# Changing an antibody Fv against a winged helix-turn-helix regulator

The surface this antibody covers is built from helices near the two ends of its target's sequence, and it mixes aliphatic and aromatic side chains with a few charged ones. The target is a winged helix-turn-helix transcriptional regulator from the Terrabacteria group, possibly one domain of a larger protein.

Target: MDPDRASDGWSVLADATRRAIVARLAEGPQAVGQLAAELPVSRSAVSQHLKILKDAGLVSEHAVGTRRIYRLNPTAVAALRDQLDTFWQRAMALYAS

Starting Fv: VH: EVQLVQSGAELKKPGESLKISCKASGYSSRPYILVWVRQMPGEGLEWMGSILTSESASRYSLSFEGRVTFSVDKSTTTAYLQWSSLKVSDSAIYYCARLEPTFFGFFTLDPWGQGTLVTVSS VL: DIVMTQSPSSLSASVGDRVTITCRASQSIDDSLNWYQQKPGKAPKVLIYAALTLQSGIPSRFSGSGSGSHFTLTISSLQPEDFATYYCQEGGLLGATTFGQGTKVEIK

Backbone model:
Amino acid sequence: MDPDRASDGWSVLADATRRAIVARLAEGPQAVGQLAAELPVSRSAVSQHLKILKDAGLVSEHAVGTRRIYRLNPTAVAALRDQLDTFWQRAMALYAS
Amino acid sequence: EVQLVQSGAELKKPGESLKISCKASGYSSRPYILVWVRQMPGEGLEWMGSILTSESASRYSLSFEGRVTFSVDKSTTTAYLQWSSLKVSDSAIYYCARLEPTFFGFFTLDPWGQGTLVTVSS
Amino acid sequence: DIVMTQSPSSLSASVGDRVTITCRASQSIDDSLNWYQQKPGKAPKVLIYAALTLQSGIPSRFSGSGSGSHFTLTISSLQPEDFATYYCQEGGLLGATTFGQGTKVEIK
């Protein structure tokens, strides 16, 4: 992931509801209705969060009949994980100092 | 998959020393933070402190500082919790747990060891 | 130091009831709040982290809400296997790792 785009990704993930959506999508692709059934937010709120996640490059959508199925973008997720691993190593070093 | 296996139950008398263990399976050279938690009979979970395995750097809660010692043997991937002089009030279950970063940079305790029951009675 | 205060200390409920447990932090911890379940004789396990995020494998009847200093764990329809003690915990690396005092959920 481009460093500027990774900054956008972490900014988008500052929202707790978007983190919960991403965690559910990590278990497999989901439709808006499936996500809304499992979260304490409205279907329209889930759709707005998914648009923000898609615009940030963290999820993609695929039409299956009349349904829109969302999935994590694996390249974008891997880039964020690499940055988190680096941050974790630095935090552990700071913890020890 | 990492597992934490703790040493067996201990029956001790006041004034005795004790060292209990927490062994990580699936050895890793990657540093991690191990947390010790006390649970007195019928009571909640108390954070005792933590140790960063790569540096053997420990943090203790104020309640336990000076009363226990944490250590790590990297060659056996085993962490230790030690008392120099046990008291009856040390009777409890002692858990070890690994402080684990989540994907989003928050931290949980996962996995937990099965616990070690320590009974101190005269 | 951050103090985590749970309410209630215990409760009794019937299978099928909606159960709500609250956790208050003595200062803002943003979204750094975890929930654990401990059944008798067992080590605790993670239910929810980062205030709202359900751990993989945990049933969807469990949900978290809140941010800042006031958080709620809800069990939408209590099941027999949910009889346990529940703990909140601040989930920051360099902050306090203090647990709430626990909430014991008993089946009526």

Nothing here is tested in the lab: structures and binding effects alike are model predictions. Residues are numbered sequentially along each chain, not by an antibody scheme. Each trial is compared with the baseline, the best design so far. The starting Fv has no reliably placed binding pose.

## Trial 1: VL p.Thr53Ile

VL p.Thr53Ile, in CDR-L2, is expected to enhance affinity. The Fv now settles into a pose, with Ile53 against target Arg19, Ala20 and Ala23. Replacing threonine's hydroxyl with hydrocarbon plausibly suits the two alanines and the nonpolar stem of the arginine. The change joins the baseline.

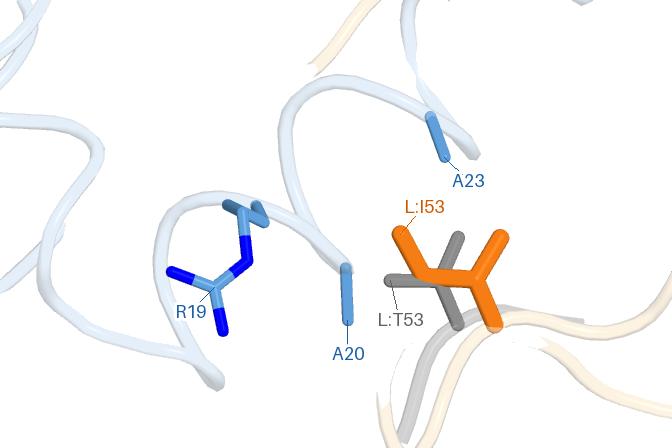
VL p.Thr53Ile beside target Arg19, Ala20 and Ala23, with the old side chain gray, the new one orange and target residues blue. Throughout, dashed lines are the polar contacts of just the one model drawn; some don't hold up in repeat predictions, and the text doesn't count them.

## Trial 2: VH p.Thr102Arg

With VH p.Thr102Arg, the modelled interface deteriorates sharply. Thr102 in CDR-H3 only grazes target Leu84, yet the arginine variant has no dependable pose. A long, charged side chain may be hard to accommodate here.

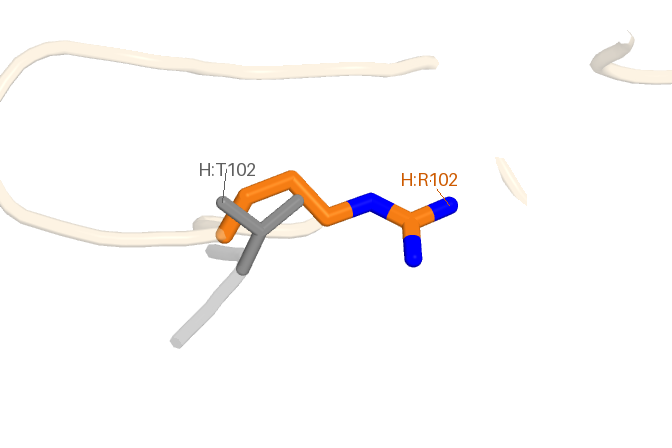
VH p.Thr102Arg overlaid on the baseline pose, with no target residue close enough to draw.

## Trial 3: VH p.Gly105Gln

The predicted effect of VH p.Gly105Gln is strongly negative. This CDR-H3 glycine also brushes target Leu84, and glutamine leaves the Fv's placement uncertain. The loop may need glycine's small size or backbone freedom.

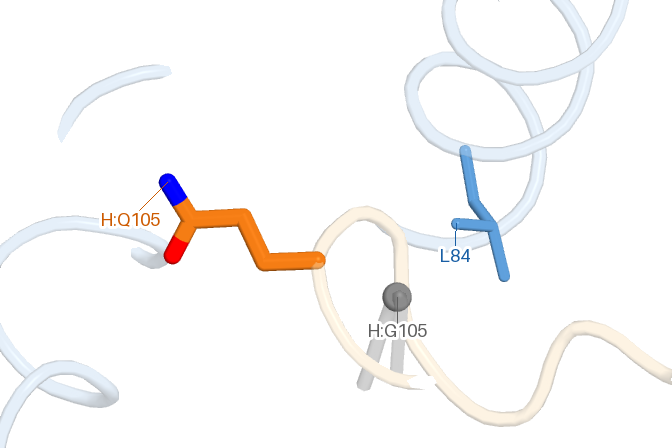
VH p.Gly105Gln overlaid on the baseline pose, with target Leu84.

## Trial 4: VL p.Asp31Tyr

VL p.Asp31Tyr is expected to reduce affinity substantially. Asp31 in CDR-L1 lies against target Arg19 and forms a salt bridge with it. Tyrosine cannot supply that negative charge, which may explain why no convincing pose remains.

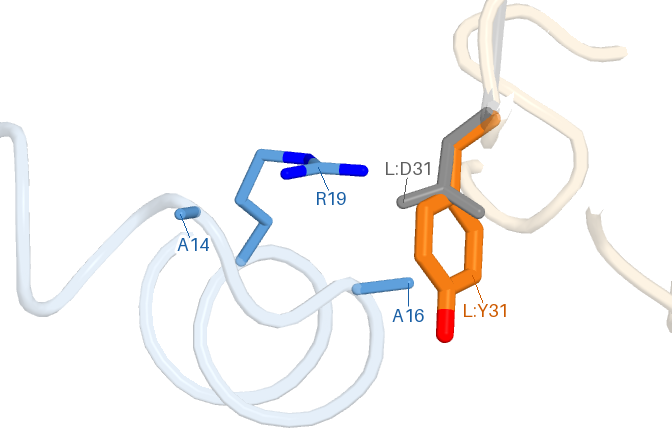
VL p.Asp31Tyr overlaid on the baseline pose, with target Ala14, Ala16 and Arg19.

## Trial 5: VH p.Phe104Leu

VH p.Phe104Leu badly underperforms in silico. Phe104 in CDR-H3 nestles among target Leu13, Arg19, Val22 and Ala23, whereas the leucine variant cannot be placed reliably. Hydrophobicity alone seems insufficient: the patch probably needs the broad, flat ring.

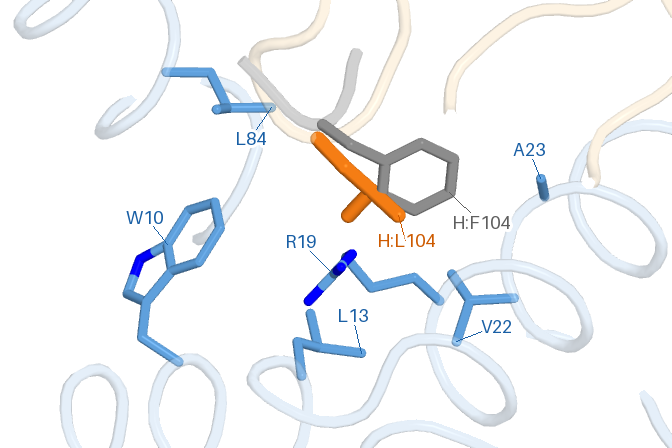
VH p.Phe104Leu with target Trp10, Leu13, Arg19, Val22, Ala23 and Leu84.

## Trial 6: VH p.Phe103Leu/p.Phe104Leu

Together, VH p.Phe103Leu/p.Phe104Leu are predicted to be very harmful. In the baseline, Phe103 rests on target Val77 and Arg81 while Phe104 covers the patch around target Val22; the double variant has no settled pose. Since p.Phe104Leu is so damaging alone, the effect of changing Phe103 remains unknown.

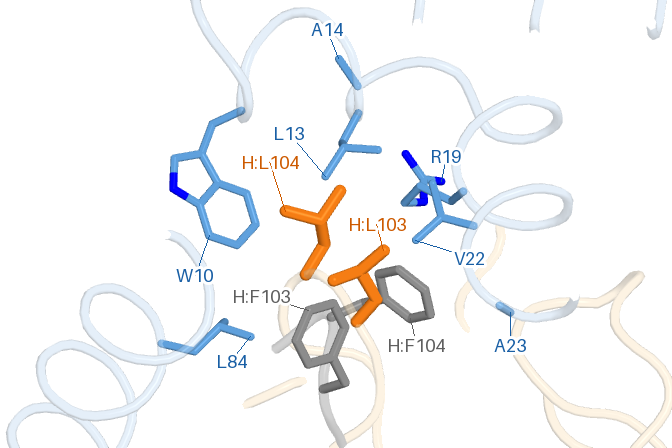
VH p.Phe103Leu/p.Phe104Leu with target Trp10, Leu13, Ala14, Arg19, Val22, Ala23 and Leu84.

## Trial 7: VL p.Ala50Ser

The modelled interface deteriorates markedly with VL p.Ala50Ser. Ala50 in CDR-L2 makes only glancing contact with target Arg19, but adding a hydroxyl costs the Fv its defined pose. So light a contact does not explain so large an effect.

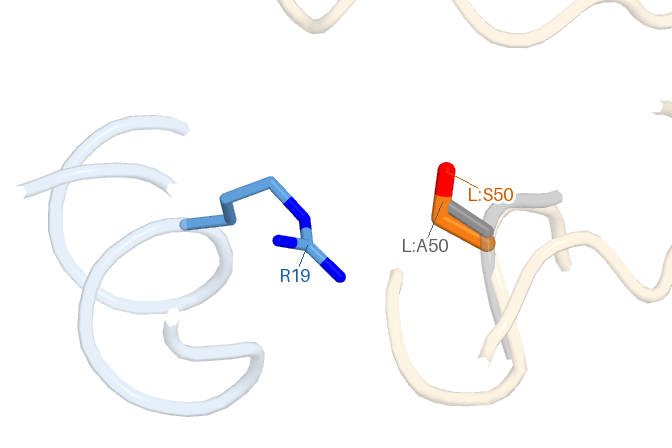
VL p.Ala50Ser with target Arg19.

## Trial 8: VH p.Leu99Tyr

VH p.Leu99Tyr is predicted to be harmless, though no advance. Leu99 in CDR-H3 skims target Trp88, while tyrosine makes no lasting contact, and VL Leu93 also loses its packing on target Ala91. Both contacts appear dispensable, but the baseline keeps leucine.

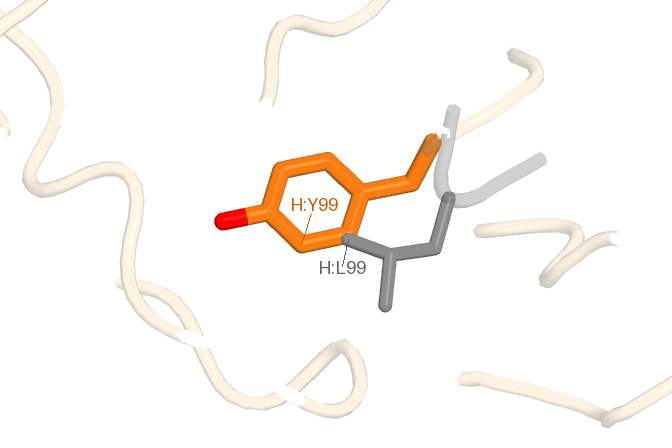
VH p.Leu99Tyr, with no target residue close enough to draw.

## Trial 9: VL p.Tyr49His/p.Leu52Ile

VL p.Tyr49His/p.Leu52Ile outperforms the baseline in silico. Framework position 49 has no persistent target contact as either residue. In CDR-L2, Leu52 packs against target Ala16, and Ile52 reaches Ala20 as well. Its different branching may fit these small side chains better, but neither change is tested alone, so the credit cannot be divided. Both are carried forward.

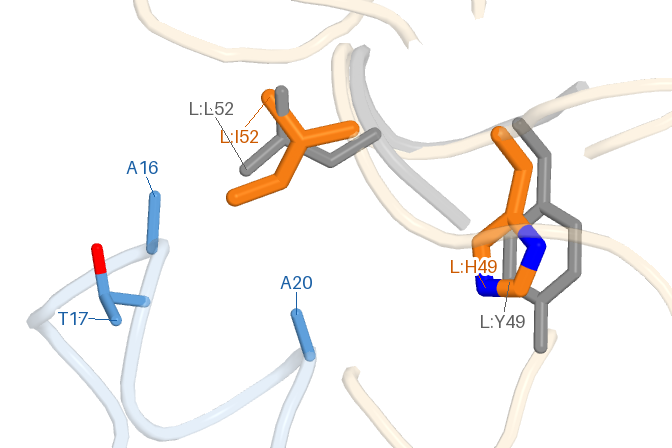
VL p.Tyr49His/p.Leu52Ile with target Ala16, Thr17 and Ala20.

## Trial 10: VH p.Thr102Gly

VH p.Thr102Gly is expected to reduce affinity greatly. The light touch of Thr102 on target Leu84 gives way to an unresolved pose. With both arginine and glycine faring poorly, bulk cannot be the whole story; threonine may help hold CDR-H3 in shape.

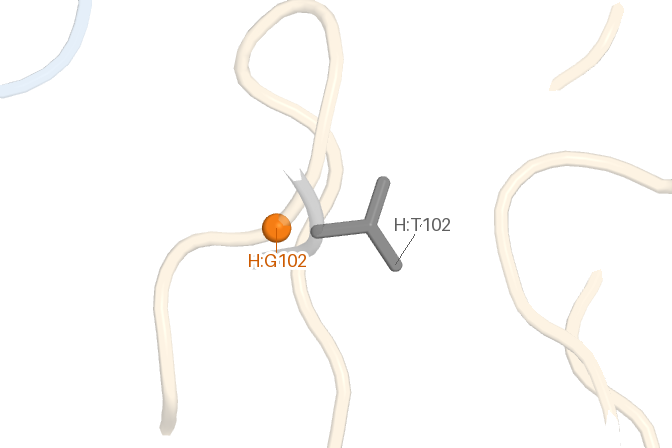
VH p.Thr102Gly, with no target residue close enough to draw.

## Trial 11: VL p.Asp31Ser

For VL p.Asp31Ser, the predicted effect is heavily negative. Serine cannot reproduce the salt bridge to target Arg19, and no reliable pose emerges. Small serine and large tyrosine both lack aspartate's charge, which points to that charge as the requirement.

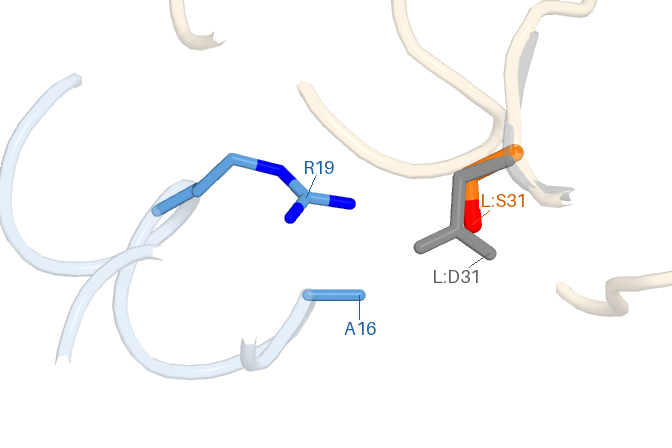
VL p.Asp31Ser overlaid on the baseline pose, with target Ala16 and Arg19.

## Trial 12: VH p.Ile33Leu

With VH p.Ile33Leu, the modelled interface improves greatly. Ile33 in CDR-H1 packs against target Tyr95; Leu33 keeps that contact and adds Met92. Nearby, VH Arg30 now leans on target Trp88, the backbone of VH Pro31 hydrogen-bonds to that tryptophan, and VH Pro101 meets target Leu84.

In exchange, VH Phe103 loses target Arg81 and VL Ile52 loses target Ala20. Leucine branches one carbon farther from the backbone than isoleucine, which may let VH seat more closely along this helix. The change enters the baseline.

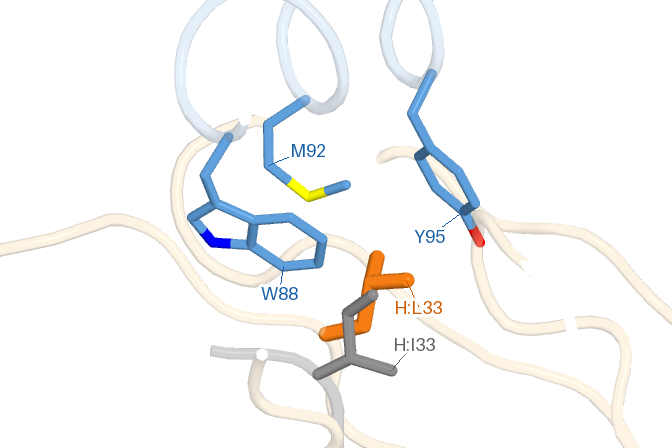
VH p.Ile33Leu with target Trp88, Met92 and Tyr95.

## Trial 13: VH p.Glu55Arg

VH p.Glu55Arg leaves predicted affinity about the same. Either residue at this CDR-H2 position packs against target Ala96, and the variant gains a hydrogen bond from VH Arg59 to the backbone of target Leu94. Charge seems to matter little here, and the baseline stands.

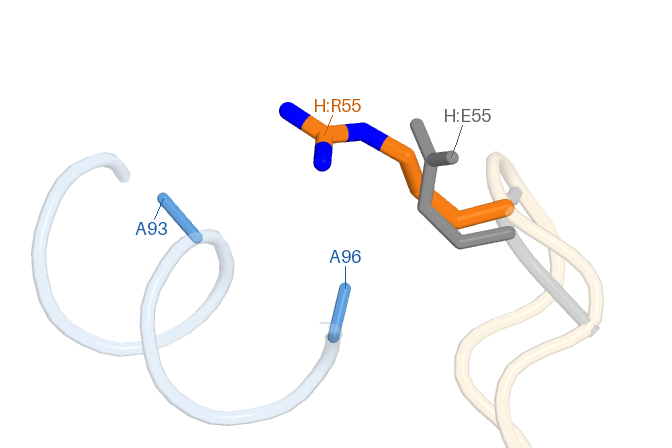
VH p.Glu55Arg with target Ala93 and Ala96.

## Trial 14: VL p.Asp30Ser

The predicted effect of VL p.Asp30Ser is neutral. Unlike its CDR-L1 neighbour Asp31, this position holds no steady target contact before or after, which probably makes its charge expendable. VH Phe103 regains target Arg81 without evident benefit, and the change is not kept.

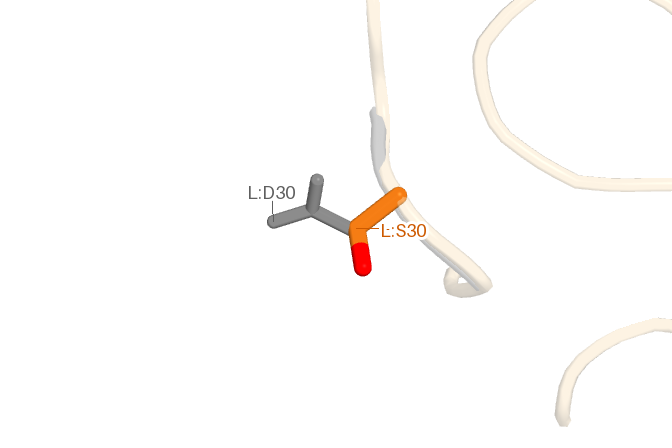
VL p.Asp30Ser, with no target residue close enough to draw.

## Trial 15: VH p.Glu55Gln

VH p.Glu55Gln performs on a par with the baseline in silico. Glutamine preserves the packing on target Ala96. Negative, positive and neutral side chains thus fare alike, perhaps because each offers a nonpolar stem. Glutamate stays.

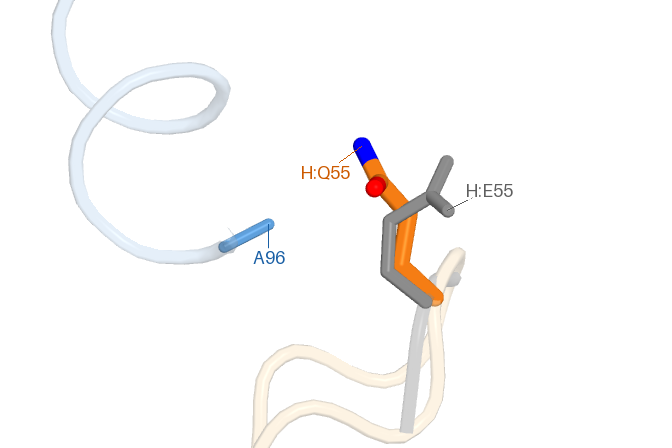
VH p.Glu55Gln with target Ala96.

## The resulting design

The overall best design carries VH p.Ile33Leu and VL p.Tyr49His/p.Leu52Ile/p.Thr53Ile. It far outperforms the start in silico, although confidence in its modelled interface is only moderate.

Final Fv: VH: EVQLVQSGAELKKPGESLKISCKASGYSSRPYLLVWVRQMPGEGLEWMGSILTSESASRYSLSFEGRVTFSVDKSTTTAYLQWSSLKVSDSAIYYCARLEPTFFGFFTLDPWGQGTLVTVSS VL: DIVMTQSPSSLSASVGDRVTITCRASQSIDDSLNWYQQKPGKAPKVLIHAAIILQSGIPSRFSGSGSGSHFTLTISSLQPEDFATYYCQEGGLLGATTFGQGTKVEIK

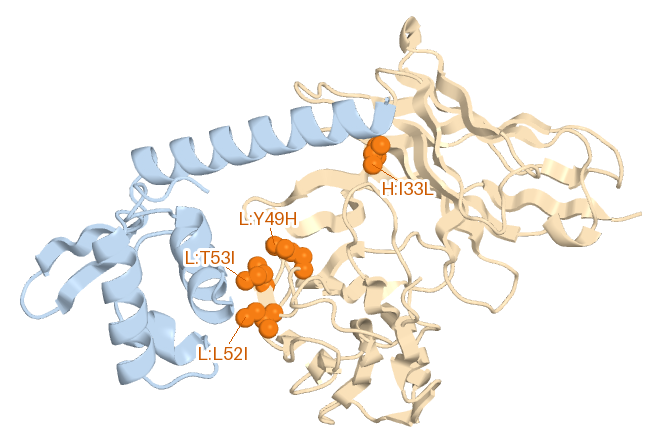
The whole final complex, with the target pale blue, the Fv pale orange and side chains that differ from the start as orange spheres.

## What this target wants from a binder

Around target Arg19, the predictions favor a negative charge at VL 31, an aromatic ring at VH 104 that also covers target Leu13, Val22 and Ala23, and nonpolar isoleucine at VL 53. They also favor VL His49 and Ile52 as a pair.

At the other end, they favor leucine at VH 33 against target Met92 and Tyr95. In the model, VH Ser50 and Arg59 hydrogen-bond to that tyrosine, VH Arg30 forms a salt bridge with target Asp85, and VH Pro101 and Phe107 pack against target Trp88, though no trial changes these positions.

The predictions argue against removing the VL 31 charge, shrinking VH Phe104 to leucine, or assuming that VH Thr102, VH Gly105 and VL Ala50 are free to change because their contacts are light. VH 55, VH 99 and VL 30 tolerate the replacements tried, with no predicted gain.